Binder replacements against maize chalcone–flavanone isomerase

The target is chalcone–flavanone isomerase from Zea mays.

Target sequence: MACRRWWSTAVVFPPVARPPGSAGSHFLGGAGVRGVEIGGNFIKFTAIGVYLEDAAVPALAKKWGGKTADELASDAAFFRDVVTGDFEKFTRVTMILPLTGEQYAEKVTENCVAFWKAAGLYTDAEGVAVEKFREVFKPETFAPGRSILFTHSPAGVLTVAFSKDSSVPAAGGVAIENKRLCEAVLESIIGERGVSPAAKLSLAARVSELLAKETAAAADAPQAEPVSITA

Starting minibinder sequence: MSKIEKIKKVFKENKEEIKSYYVKDNGGKEEEFEKIYDTLVNTDDEDEFWKALIKLFAKLGIYPNGKLPKDKKKGKIIIELLLISQE

Predicted starting complex, target first:
Amino acid sequence: MACRRWWSTAVVFPPVARPPGSAGSHFLGGAGVRGVEIGGNFIKFTAIGVYLEDAAVPALAKKWGGKTADELASDAAFFRDVVTGDFEKFTRVTMILPLTGEQYAEKVTENCVAFWKAAGLYTDAEGVAVEKFREVFKPETFAPGRSILFTHSPAGVLTVAFSKDSSVPAAGGVAIENKRLCEAVLESIIGERGVSPAAKLSLAARVSELLAKETAAAADAPQAEPVSITA
Amino acid sequence: MSKIEKIKKVFKENKEEIKSYYVKDNGGKEEEFEKIYDTLVNTDDEDEFWKALIKLFAKLGIYPNGKLPKDKKKGKIIIELLLISQE
């Protein structure tokens, strides 16, 4: 699978990645930019790659198999199932504009804390997790091309690591144990009010394609031996 | 010309307008701006360059919502910097 080039800035997301400290392979599910309209110009702040553990395909196939890209893209439940699914997710956020870690963390946490408080979901545990998240980012300065790496476990552990280039460090991430924060970080990208509509469309298209292949492969499998591969 | 050289050129050509936005409009100190400016235009170290630019952008309120000056001339200069930076 060739590397995907999504933008004129040449931010490149490899088709496969292994998050820091993870044993599992992850495929690129979708990619897109985050930007804002400033003075009649769309200004790109970050490029975002959303990777899913290989197990996501069979897990999503049960409900979403046979759906077209357009059907997935228009269904908020699909993106929620990706965020909450019983598989690992890995998000690479690459800076296009230079930013401080403090600015990034403030924006991410301000939005989710406001949401949790309004919904009655904010507890001391969320406060501790948010403080730890802000502390992880506080010393960071992100030049263009630098990346934030998020690993989202289904158990609700958010692991944060950083990279100066396109590589993924083998270890060294900081783990934050809070399911709401772990999900909120990915929700902020591909959720209903996610910051990257392009990433959502890309994810819908790629997953639709993979689910169609998964369905075809399952149809070819021997029926009598569910754990046997008799090619 | 590189992205960094293009940004340096904008700063050299528009120093007083950018300084005015930093100091008058954003409450920055003049001596602080001069230090940032000298680093930006003179450094050969890319890490030093980006750190200086980040300090400037932070003071100017670019992230997270893309604050722009009300003055049209200053605004045009900031937009040019942003477009070059995202190349």

All structures here are modelled, and all binding effects are predicted from them rather than measured.

1. Does A58Q+Y63M+P64D+Q86E cost any binding against the starting design, our first reference? Yes, predicted binding falls. Binder Gln58 gains a hydrogen bond to target Gln103, Asp64 a salt bridge to target Lys107, and Glu86 packing against target Ile43 and Ile96. Binder Met63 gives up target Phe45 for Leu97. These mostly added contacts do not explain the loss.

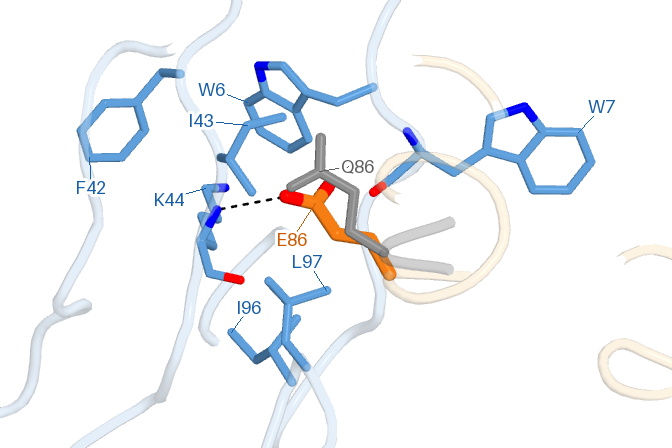
Q86E near target Ile43, Lys44 and Ile96, with the old side chain gray, the new one orange and target residues blue. Dashes in these pictures mark polar contacts in a single prediction; the text follows the consensus of the predictions, so the two can differ.

2. Is there any binding benefit from N65Q+E87N? No benefit and no harm are predicted. Binder loop position 65 still lacks a lasting contact. The binder's terminal Asn87 forms hydrogen bonds with target Ser8 and Thr9, which may merely replace bonds to water.

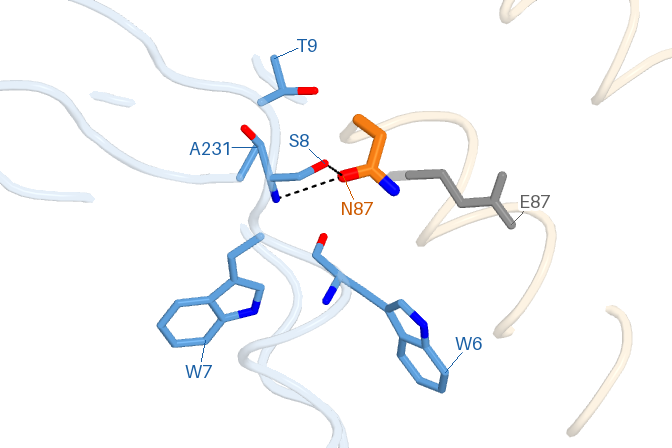
E87N beside target Ser8 and Thr9.

3. What is the expected outcome of N65Y+G66L? Probably unchanged binding. In the binder's loop, Tyr65 hydrogen-bonds to target Glu106, and Leu66 covers target Ile38 and Phe45. Binder Ile79 meanwhile leaves target Ile38, possibly offsetting those gains.

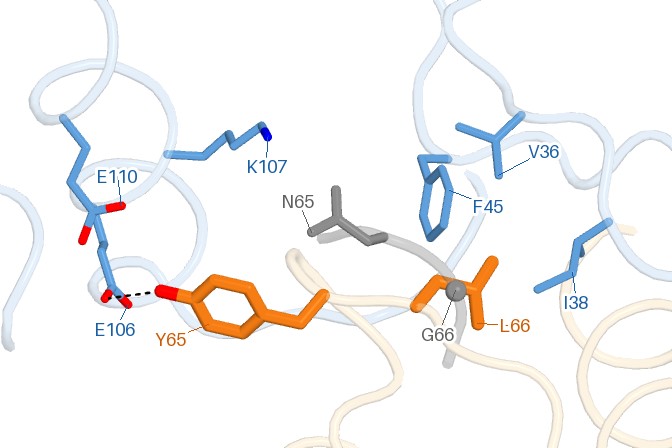
N65Y+G66L near target Ile38, Phe45 and Glu106.

4. Is predicted binding increased, decreased or unchanged by W50R+I54F+G66W+I79L? Greatly decreased. The binder shifts, and its Phe54 takes over target Pro98, Ala143 and Pro144 from position 50, where arginine now meets target Trp6. Binder Asp47 loses its salt bridge to target Arg146. A charge plausibly suits that nonpolar patch poorly, though no replacement is isolated here.

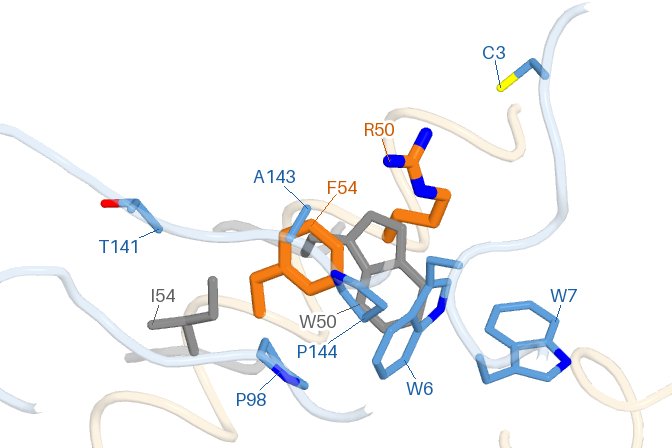
W50R+I54F with target Trp6, Pro98, Ala143 and Pro144.

5. Should the W50V+F57M+L68M+L83Y candidate bind worse than the reference? Yes, it is predicted to. Binder Val50 keeps target Ala143 but trades Pro98 and Pro144 for Trp6 and Trp7, and the salt bridge to target Arg146 disappears. Binder Tyr83 adds a hydrogen bond to target Asn41. Valine may be too small to span the two prolines.

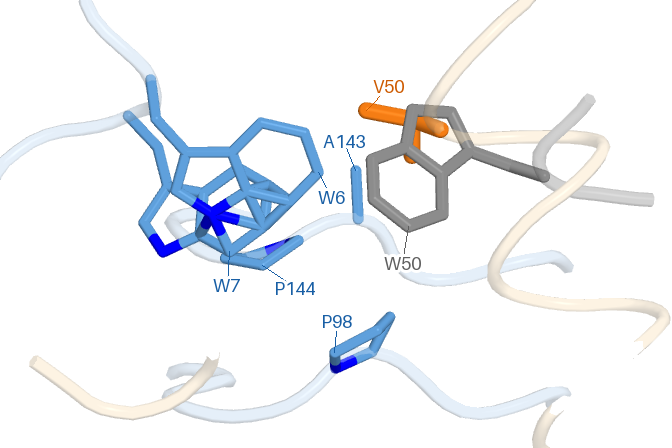
W50V among target Trp6, Trp7, Pro98, Ala143 and Pro144.

6. How, does W50Y+I54K+P64F+L83K change binding? It erodes predicted binding. Binder Tyr50 retains target Ala143 and Pro144, and Phe64 extends the binder loop's packing. Binder Lys54 hydrogen-bonds to target Thr141 but brings a charge near the nonpolar target Pro98 and Leu99, a possible cost.

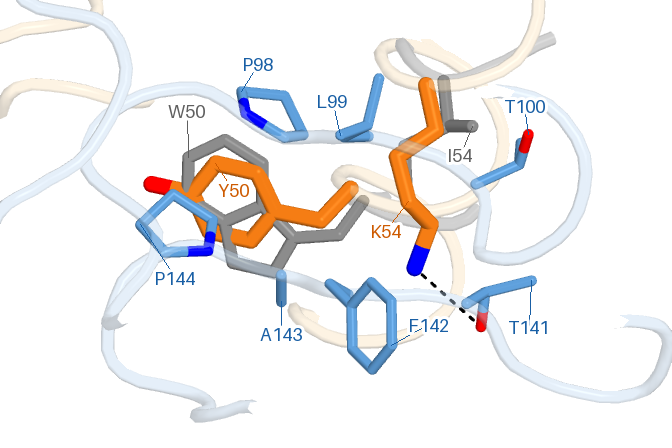
W50Y+I54K near target Pro98, Leu99, Thr141 and Pro144.

7. Does W50Y+P64R cost us any binding? No, it gains predicted binding and becomes the reference. Tyr50, in binder helix 3, covers target Pro98, Ala143 and Pro144 as tryptophan did, consistent with the good fit of aromatic rings against proline. Binder Arg64 gives up the contact with target Lys107. The contacts explain neither the gain nor which replacement provides it.

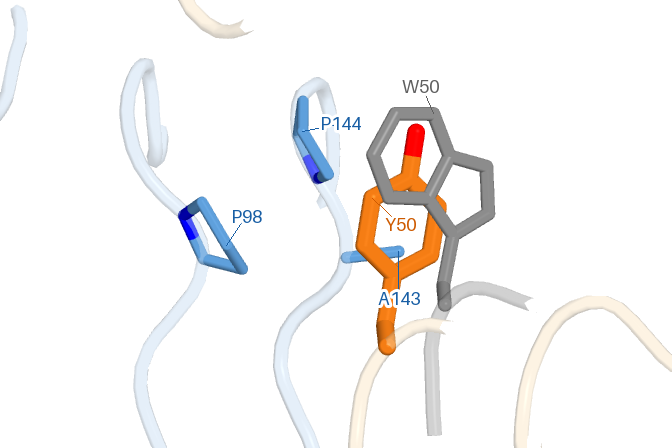
W50Y against target Pro98, Ala143 and Pro144.

8. Any binding benefit from D47E+Q86Y? None; it is a large predicted liability. Binder Glu47 rests on target Thr141 instead of pairing with Arg146. Binder Tyr86 reaches the target's C-terminus and still bonds to target Lys44, but no longer to its backbone. Both original polar links may depend on side-chain length.

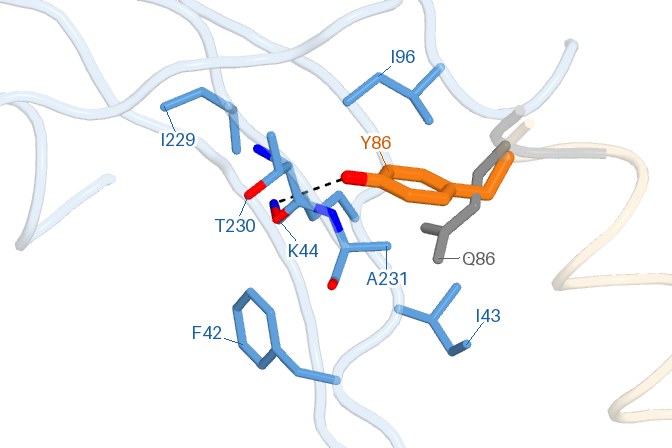
Q86Y near target Lys44, Ile96, Thr230 and Ala231.

9. What binding outcome is expected from E87L? Probably no change. The binder's last residue moves from target Trp6 and Ser8 to Trp7, adding a backbone hydrogen bond to target Thr9. This end of the binder seems tolerant of different side chains.

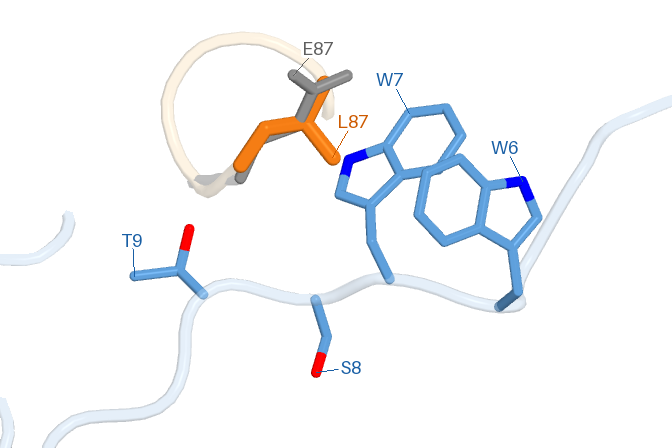
E87L beside target Trp6, Trp7, Ser8 and Thr9.

10. Does I54W+L83W leave predicted binding increased, decreased or unchanged? Decreased. Binder Trp83 spreads over the target's N-terminal segment and Asn41. However, binder Trp54 trades target Pro98 for Gln103, and binder Tyr63 leaves target Leu99. Disturbing this patch may outweigh the added surface.

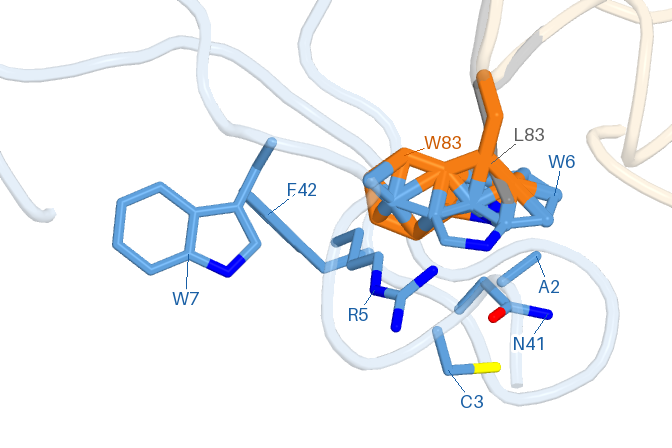
L83W with target Arg5, Trp6, Trp7 and Asn41.

11. Should I54K+G66Y+I79E+L83K bind worse than the reference? Yes, far worse by prediction. Three nonpolar binder residues become charged: Ile54, formerly on target Pro98 to Thr100, Ile79 on target Ile38, and Leu83 on target Trp6. The binder cannot be placed reliably, so there are no new contacts to interpret.

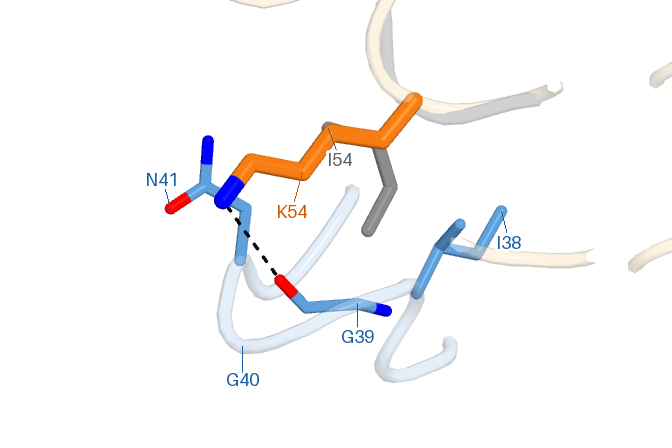
I54K, with the old binder overlaid on the new pose, near target Ile38 to Asn41.

12. Briefly, how does G75R change binding? It boosts predicted binding, and this candidate becomes the reference. Neither residue at this site in binder helix 4 holds a steady target contact. Elsewhere, binder Gln86 gains target Ile43, while binder Ile79 loses target Ile38. The benefit belongs to G75R, but its mechanism is unclear.

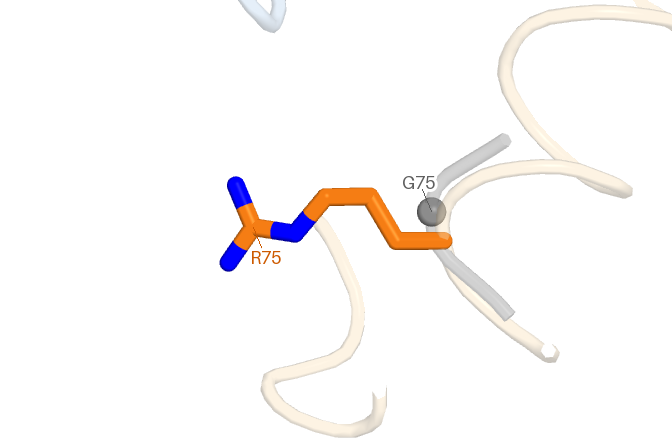
G75R, with no target residue near enough to draw.

13. Does D25L+N26Y+K51E+I54K cost any binding? Yes, much of the predicted binding is lost. The binder sits differently, with position 51 leaving target Thr141 and position 54 leaving target Pro98, Leu99 and Thr100. The helix 1 positions engage the target neither before nor after, making the helix 3 charge changes the likelier cause.

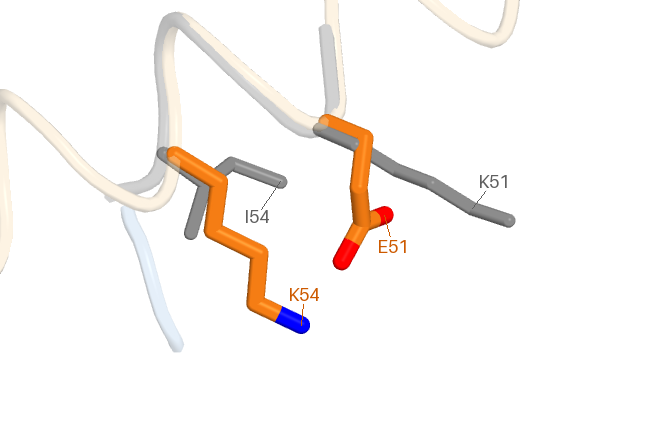
K51E+I54K, with the old binder overlaid on the new pose and no target residue in drawing range.

14. Is there a benefit from E46Q+Y50W+I54T+E87V? None; predicted binding weakens. Binder Val87 gains a backbone hydrogen bond with target Ile96, and binder Trp50 keeps tyrosine's partners. Binder Thr54 loses target Thr100, however, and binder Lys51 loses target Thr141. The smaller, more polar threonine may fill its site less well.

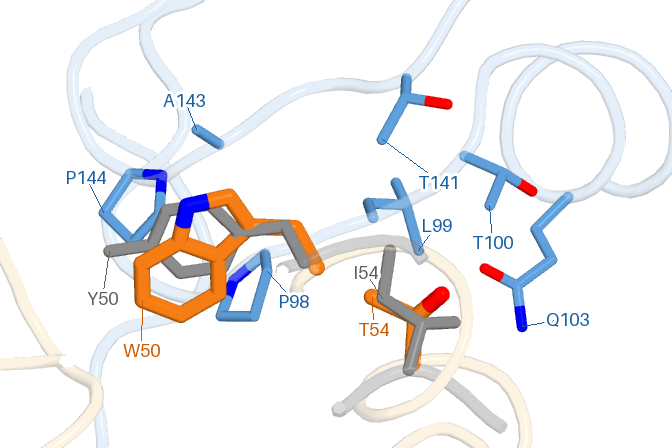
Y50W+I54T near target Pro98, Leu99, Thr100 and Pro144.

15. What should we expect from G66V+E87Y? Probably unchanged binding. Binder Val66 settles against target Ile38, which glycine only grazed, while binder Tyr87 hardly meets the target. Binder Glu46 gains a salt bridge to target Arg146, perhaps balanced by lost packing at target Leu99 and Asn41.

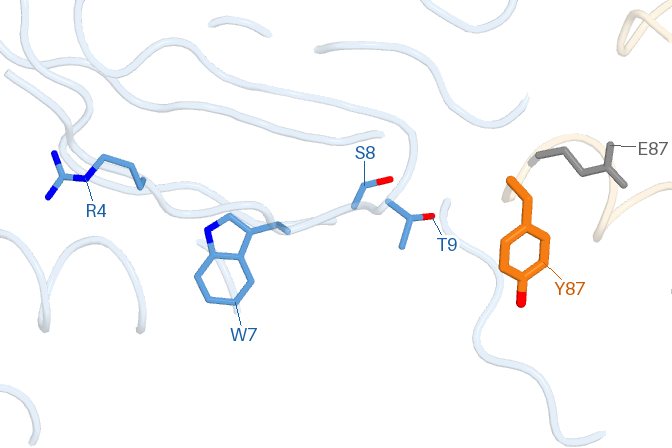
E87Y beside target Trp7, Ser8 and Thr9.

16. Is computed binding increased, decreased or unchanged with G66Y+K70N+I79E+L83K? Increased, making this the reference. Binder Tyr66 spans target Val36, Ile38 and Phe45, a nonpolar surface suited to a ring, and binder Glu46 pairs with target Arg146. The other three new side chains make little or no contact, so Tyr66 is a plausible but unproven source. Three replacements are shared with candidate 11, casting suspicion on I54K there.

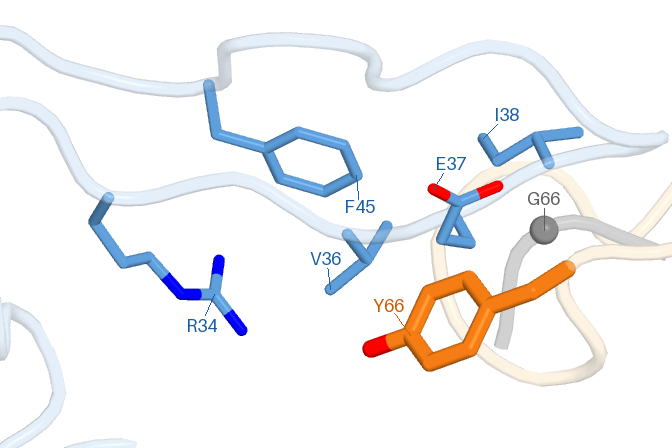
G66Y against target Val36, Ile38 and Phe45.

17. Should the Q86N candidate bind worse than the reference? Yes, that is the prediction. Asn86, in binder helix 4, keeps glutamine's packing on target Ile43 and Lys44 and its hydrogen bond to the Lys44 backbone, while new polar contacts appear elsewhere. The contacts do not explain the loss, though the shorter amide may fit less comfortably.

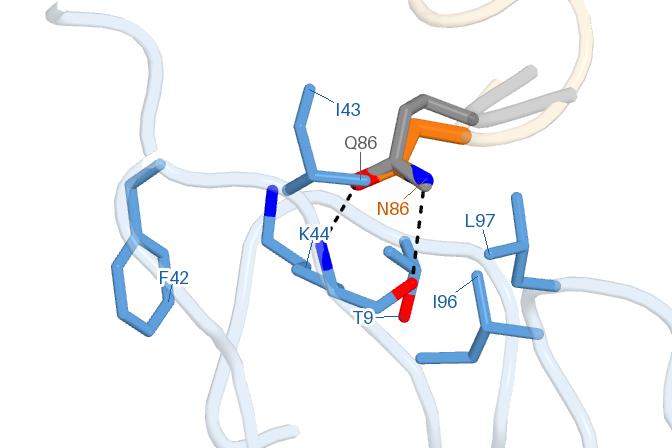
Q86N beside target Ile43 and Lys44.

18. In short, what does I54K do to binding? It erodes predicted binding. Binder Lys54 keeps target Pro98 and Leu99, loses Thr100 and hydrogen-bonds to Gln103, while binder Tyr63 slips off target Leu99. The new bond probably cannot repay swapping a branched nonpolar side chain for a charged one.

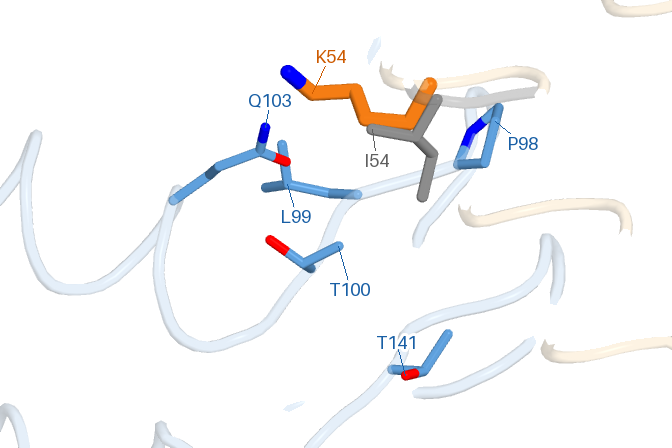
I54K among target Pro98, Leu99, Thr100 and Gln103.

The best design is candidate 16, which carries W50Y+P64R+G66Y+K70N+G75R+I79E+L83K. Its interface is modelled with confidence, and it is predicted to bind far better than the starting design.

Final sequence: MSKIEKIKKVFKENKEEIKSYYVKDNGGKEEEFEKIYDTLVNTDDEDEFYKALIKLFAKLGIYRNYKLPNDKKKRKIIEELLKISQE

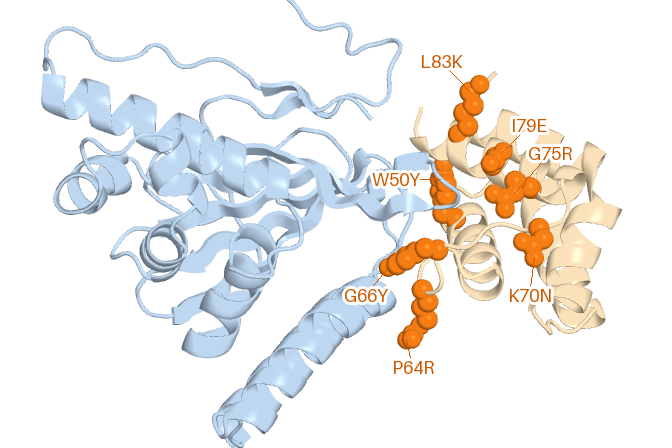
The final complex, with the target pale blue, the binder pale orange and side chains that differ from the start as orange spheres.

What does this target want from a binder? The predictions favor an aromatic ring at binder position 50, tyrosine in the best design, over target Pro98, Ala143 and Pro144. They favor isoleucine at binder position 54, against target Pro98, Leu99 and Thr100; every candidate replacing it fares worse, although only lysine is tested alone. In the binder's loop, Tyr63 covers target Leu97 and Leu99, while Tyr66 and Leu68 cover the nonpolar surface around target Ile38.

The favored polar links are binder Glu46 and Asp47 paired with target Arg146, and binder Gln86 reaching the backbone of target Lys44. Binder Arg75 also helps predicted binding without a lasting contact.

The predictions argue against a charged residue at binder position 54 or a shorter amide at 86. Less directly, they discourage a small or charged residue at 50 and loss of the Asp47 salt bridge. Extra contacts with the target's chain ends bring no predicted gain in these candidates.